Substitutions in a minibinder against osmotically inducible protein C

The starting design is a 68-residue minibinder that lays one of its strands alongside a strand of its target, osmotically inducible protein C from Streptomyces. All structures and outcomes described here are computed predictions, and none is an experimental measurement.

Target sequence: MPSSERSPQSAHPPRDLYSAEARSLHGTGRVDVSGRAGLPVGAPRELGGTGQGYDPEQLYAAALATCLHQAVVIAATETGVDPADSEVTARVHLGDGGAQRYTFAATAEVSLPSAGDRRERVIEHALRICPLAEHLDPPPA

Starting binder sequence: MIEFRLEDSTVRIRQLPDGRLARFLSENGSDSIKIFIGPPLKGRASEAMMRAEAERLEAYVRRVRAAQ

Computed backbone of the complex, before any changes:
Amino acid sequence: MPSSERSPQSAHPPRDLYSAEARSLHGTGRVDVSGRAGLPVGAPRELGGTGQGYDPEQLYAAALATCLHQAVVIAATETGVDPADSEVTARVHLGDGGAQRYTFAATAEVSLPSAGDRRERVIEHALRICPLAEHLDPPPA
Amino acid sequence: MIEFRLEDSTVRIRQLPDGRLARFLSENGSDSIKIFIGPPLKGRASEAMMRAEAERLEAYVRRVRAAQ
Repeated sequence: MPSSERSPQSAHPPRDLYSAEARSLHGTGRVDVSGRAGLPVGAPRELGGTGQGYDPEQLYAAALATCLHQAVVIAATETGVDPADSEVTARVHLGDGGAQRYTFAATAEVSLPSAGDRRERVIEHALRICPLAEHLDPPPA
Repeated sequence: MIEFRLEDSTVRIRQLPDGRLARFLSENGSDSIKIFIGPPLKGRASEAMMRAEAERLEAYVRRVRAAQ
């Protein structure tokens, strides 16, 4: 009977379409992103950093905003809504998660000037497309 | 889906097909919607659960306005 390193009943992973890598090295003030020039990074002043460069909260907000906006454009186009002048804002809140750990909580806002009554429907569709939408959170306490 | 109208805002709560509870907040006349989600629920959200979430969102709106 053939044997595999995975269970015979294990689910297959999704098809791999693309990958990207980022590397952070202590003391450089940069994160290297494959295929791009590195980004200046640092801790926020509120956590004892210099406030120079992008902090993790800003980078996470940027990833969320960019990813969701791409999904919004796809969803709008599929619905016949013009995505022109659309805007996505993501907000990331750093919190105390208990047990000596920090947490992120993320929320978003989507502007679709041309959507009329279809705005919520477009957004709902975008939320199904966007791989990072599952990381959006309930309203902050 | 449940809808609540506040003085200058509308709140809509609905459960997405994957079980997540979506909370949409819009100001009247605005072309934008604020979106609050969270982890998927195991079952169908009850009307009482959606009302509770709308009340929490209303409280949030009041806190944000009071801080301005």

In the binder's fourth strand, I33 and I35 form backbone hydrogen bonds with target V110 and A108. The binder's sheet also covers a target helix, where binder R12 and R14 form salt bridges with the acidic patch of E120 and E124. The binder's own helix rests against the target's proline-rich tail. Each mutant is made from and compared with the template, meaning the best design so far. Residues numbered up to 68 belong to the binder here, and higher numbers belong to the target.

Predicted affinity for the target is reduced after S30L. The loop serine only grazes target R119, and leucine finds no lasting partner. Elsewhere, contacts shift along the target helix, and binder E27 comes near the similarly charged target E109. A hydrophobic side chain with nothing to cover may suit this loop poorly, but the contacts give no clear cause.

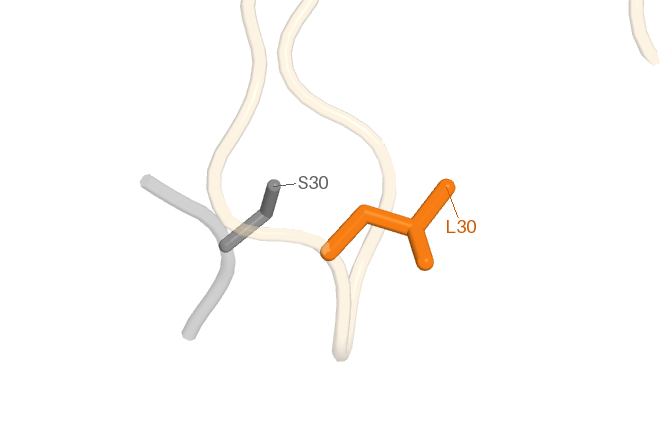
Close-up of S30L, with the old side chain in gray and the new one in orange; target residues, blue in other close-ups, are too distant to be drawn. These views use one predicted model apiece and draw its polar contacts as dashes; a bond that most other predictions lack is treated as absent in the text.

Introduced together, L16F, D31N and S32A compromise the predicted affinity. Phenylalanine loses the contacts of L16 with target E124 and L127. N31 keeps a backbone hydrogen bond to target R119 but lets go of S111, L112 and P113, and A32 lacks the hydroxyl that bonded to target E109. Each position gives something up, so no single substitution can be blamed.

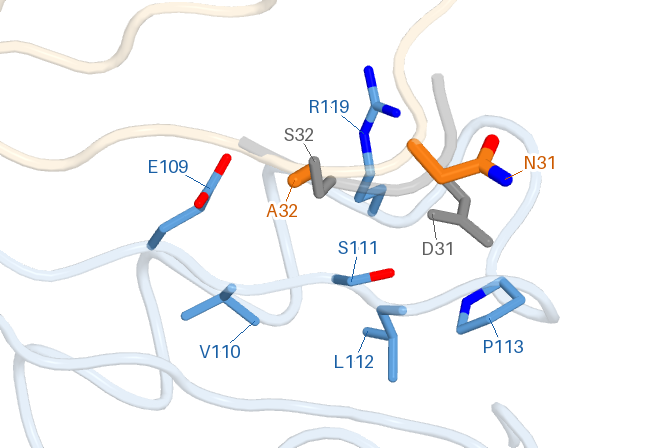
D31N and S32A with target E109, V110, S111, L112, P113 and R119.

The mutant carrying A22L, K34F and I37L is predicted to bind more tightly than the template. L22 reaches target E124, which alanine did not, and F34 lies against target E109 as lysine did. L37 still touches target L136 but loses L127 and a backbone hydrogen bond with D137. The longer reach at position 22 may help, though its effect is not isolated. All three substitutions enter the template.

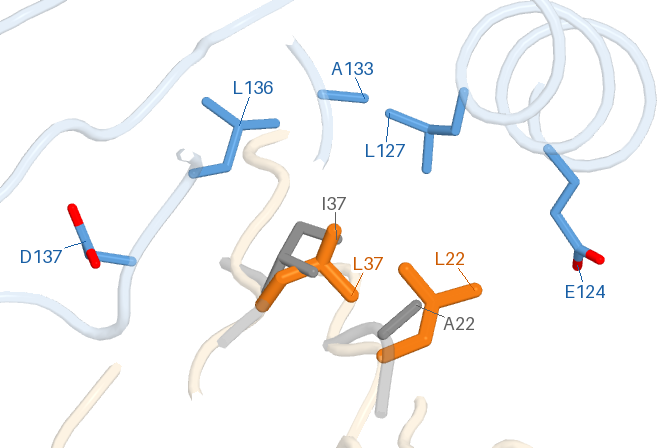
I37L and A22L with target E124, L127, A133, L136 and D137.

With I35V, computed affinity for the target is maintained. Valine, one carbon smaller, keeps the backbone bond with target A108 and the contact with I123, while withdrawing from V110, L127 and L136. Those extra hydrophobic contacts seem to bring little net benefit in this setting. The template keeps I35.

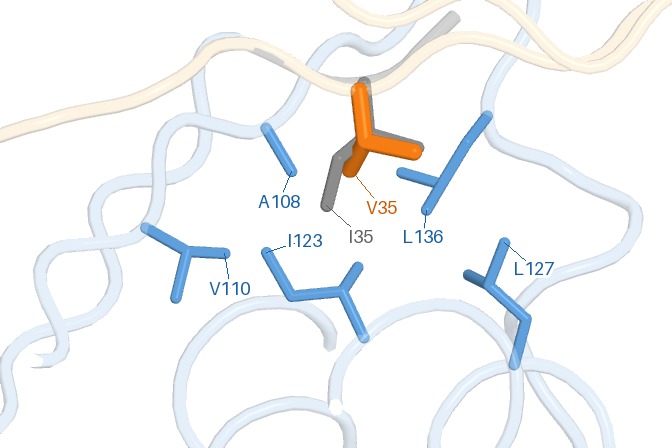
I35V with target A108, V110, I123, L127 and L136.

If the binder takes on R23K, its engagement with the target is expected to be enhanced. Arginine in the third strand leans on target P138, whereas lysine forms a salt bridge with D137. Binder R20 and L37 also gain hydrogen bonds to the backbone of target E134 and L136. Since the charge is unchanged, the shorter side chain probably just fits this loop better. K23 is carried forward.

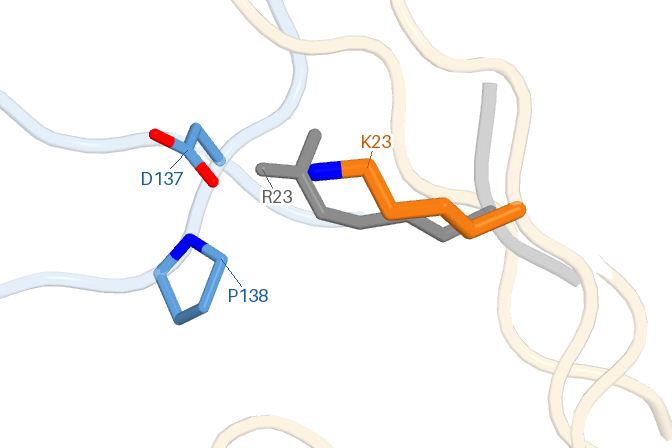
R23K with target D137 and P138.

Modelled on this new template, I35V appears to leave the binder better at binding the target. Valine again retains target A108 and I123, this time giving up E109, V110 and L127. These losses do not explain the gain, although a smaller side chain might let the strand settle more comfortably once K23 is present. A substitution that is neutral in one background can thus help in another, and V35 joins the template.

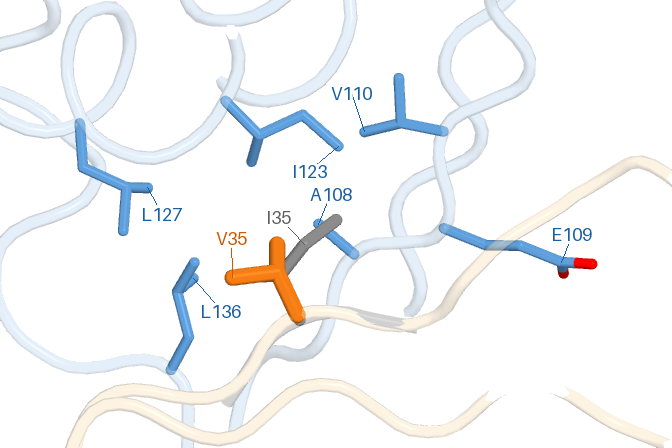
I35V with target A108, E109, V110, I123, L127 and L136.

Predicted affinity is essentially unchanged after F34Y. Either ring, projecting from the fourth strand, rests against target E109, and the added hydroxyl finds no hydrogen-bond partner on the target. The template keeps F34.

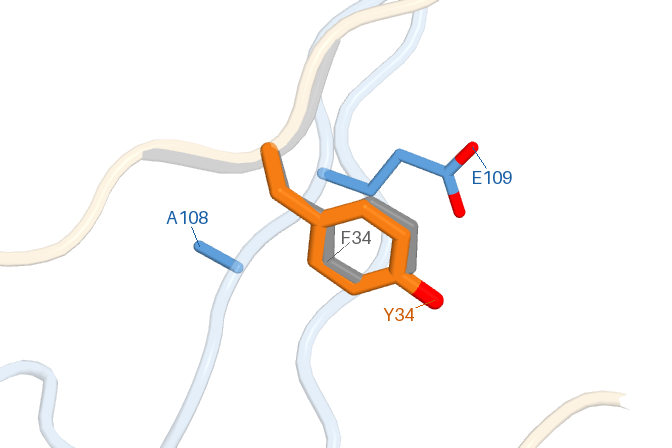
F34Y with target A108 and E109.

Introduced into the binder's helix, V64I conserves the computed affinity. Valine and isoleucine are both branched and hydrophobic, and both touch target R91. The extra carbon reaches nothing new, and V64 stays.

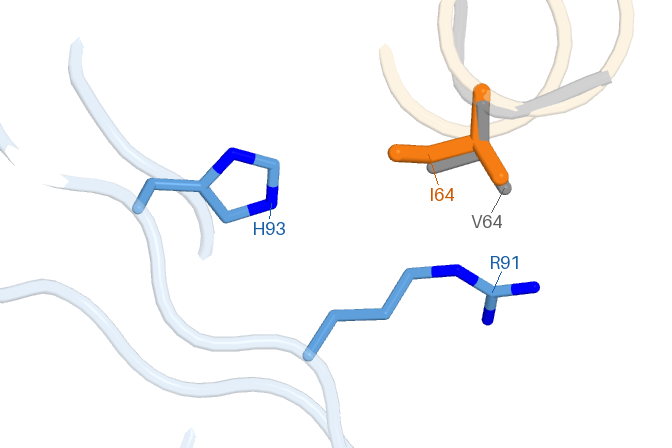
V64I with target R91 and H93.

Taken alone, R56K is predicted to bind about as tightly as the template. Arginine in the binder's helix forms a salt bridge with target D137 and touches P138, while lysine holds no consistent contact. That bridge seems dispensable, perhaps because binder K23 already pairs with the same aspartate. R56 remains in the template.

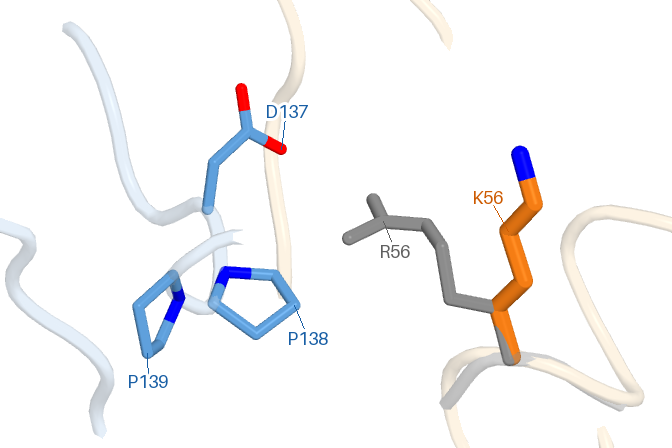
R56K with target D137, P138 and P139.

With S26T, modelled affinity for the target is maintained. Serine and threonine at this third-strand position both merely brush target R119. Binder I33 picks up a contact with target V110, to no evident benefit, and the substitution is not adopted.

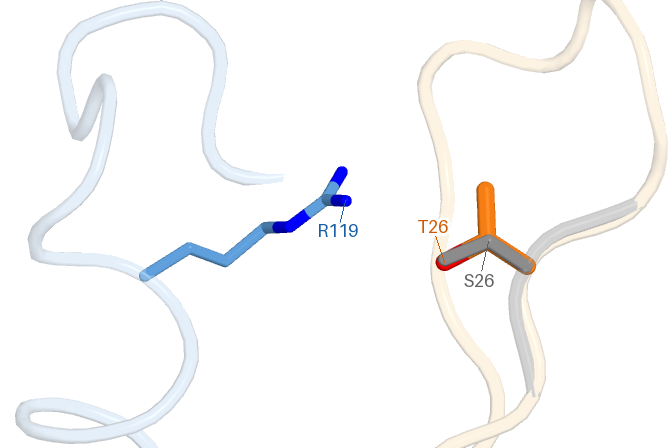
S26T with target R119.

If the binder takes on S32Y, I33P and P39L, its engagement with the target is expected to be impaired. Y32 stays against target S111 but loses serine's hydrogen bond and contact with E109. P33 retains the interactions with target V110 and R119, and L39 settles against H135, which proline only skimmed. The lost bond or the poor fit of proline in a strand could be responsible. The template is unchanged.

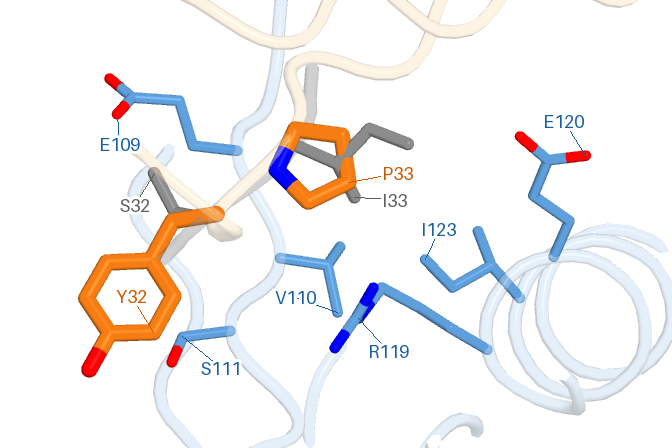
I33P and S32Y with target E109, V110, S111, R119, E120 and I123.

In the prediction, S32P appears to leave the binder worse at binding the target. Proline touches target E109 but cannot donate a hydrogen bond to it, and the contact with S111 goes. Neighboring binder D31 rearranges, gaining interactions with target S111 and L112 and trading its backbone bond to R119 for a salt bridge. The drop despite these gains suggests that serine's hydroxyl, its backbone freedom, or both matter. S32 stays.

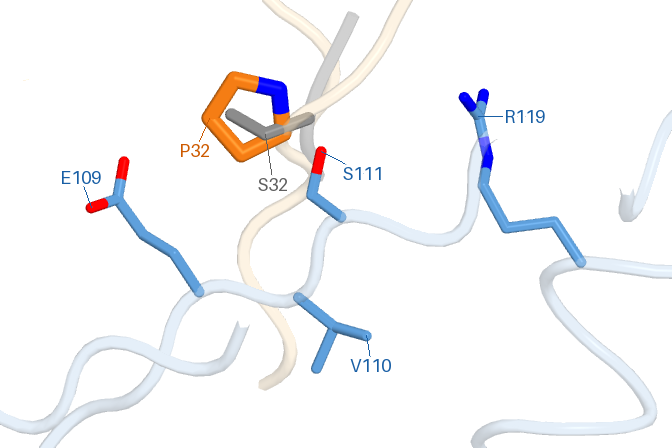
S32P with target E109, V110, S111 and R119.

Predicted affinity is sharply reduced after F24Y, I33F and F34R. Y24 adds a hydrogen bond to the backbone of target E120, F33 reaches I123, and R34 forms a salt bridge with E109, while binder R65 loses its own bridge to that glutamate. The contacts do not account for so large a drop. Bigger rings at positions 24 and 33 may crowd the target helix, and none of the three is kept.

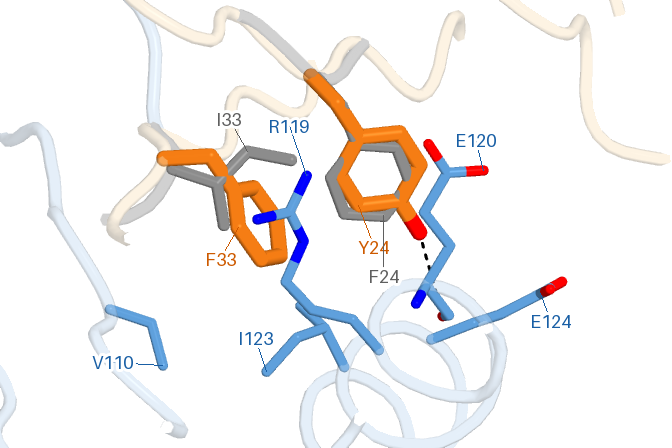
I33F and F24Y with target V110, R119, E120, I123 and E124.

With F36W, Y60W and R63T, computed affinity is greatly worsened. W36 keeps phenylalanine's partners, adding a hydrogen bond to target T107 and a contact with D137. In the binder's helix, W60 loses tyrosine's hydrogen bond to target H93 and its close fit against T107 and P138, though it still bonds to T107. T63 falls short of target A141, which arginine reached. Two tryptophans may be too bulky for this shared patch, but their effects are not separated from that of R63T. The template stands.

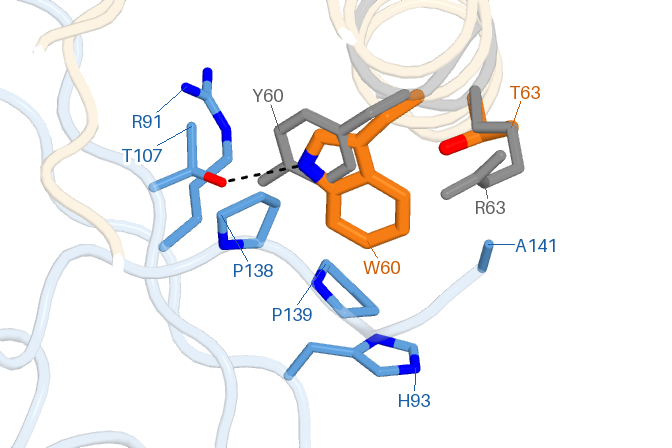
Y60W and R63T with target R91, H93, T107, P138, P139 and A141.

If the binder takes on I33Y, F36H and R56E, its engagement with the target is expected to be severely impaired. Y33 gains contacts with target E120 and I123, including a hydrogen bond to E120. H36 bonds to target D137 but leaves T107 and L136. E56 makes no lasting contact, and the salt bridges from both binder positions 23 and 56 to D137 disappear. Negative charge near that aspartate, reduced hydrophobic cover at 36 and bulk at 33 are all plausible causes. None of these substitutions is carried forward.

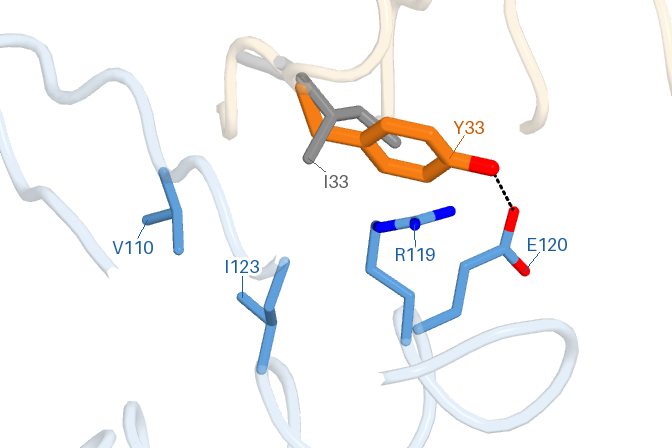
I33Y with target V110, R119, E120 and I123.

As modelled, D31P, I33V and V35I appear to leave the binder worse at binding the target. P31 and V33 preserve their predecessors' interactions with target R119, and V33 still pairs with V110. I35 regains target V110 and L127, while binder F36 loses L136. The result fits the earlier preference for V35 alongside K23, although the other substitutions may contribute. The template is retained.

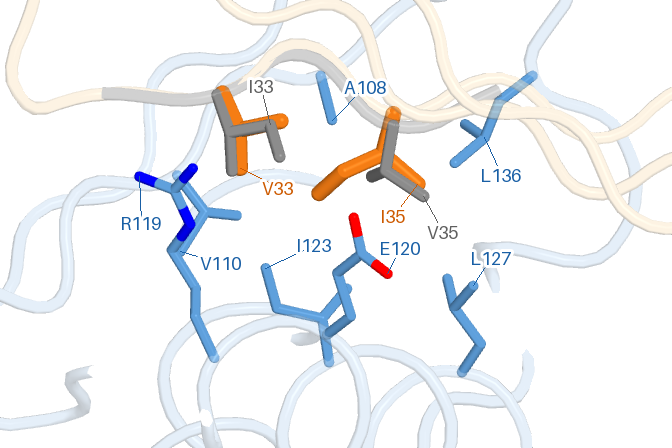
I33V and V35I with target A108, V110, R119, E120, I123, L127 and L136.

The best design overall carries A22L, R23K, K34F, I35V and I37L. It is predicted to bind far better than the starting design, and its interface is modelled with confidence.

Final binder sequence: MIEFRLEDSTVRIRQLPDGRLLKFLSENGSDSIFVFLGPPLKGRASEAMMRAEAERLEAYVRRVRAAQ

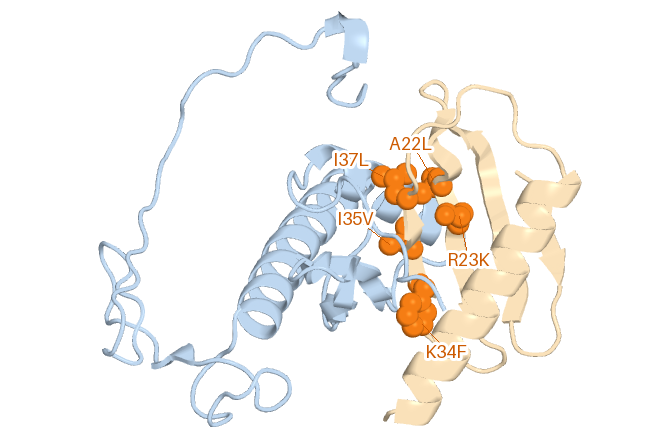
The whole final complex, with the target in pale blue, the binder in pale orange and the side chains that differ from the start as orange spheres.

Against this target, the predictions favor a binder strand that pairs through its backbone at positions 33, 35 and 37 with target V110, A108 and L136. The clearest side-chain preferences are lysine at 23 to meet target D137, a compact valine at 35 once that lysine is present, and serine at 32 to bond with target E109. Leucines at 22 and 37 and phenylalanine at 34 are favored as a group, with tyrosine about as good at 34. The best design also sets R12 and R14, which are never varied, against the target helix's glutamates, F24 against target E120 and I123, and the rings of F36 and Y60 against target T107 and P138.

Conservative substitutions at binder positions 26, 56 and 64 make little predicted difference. The predictions disfavor leucine at 30 and proline at 32. Less certainly, because the evidence comes from combined substitutions, they also disfavor aromatic rings at 33, larger rings at 24, 36 and 60, histidine at 36 and an acid at 56. Overall they favor side chains that fit around the paired strand over bulkier ones that simply touch more of the target.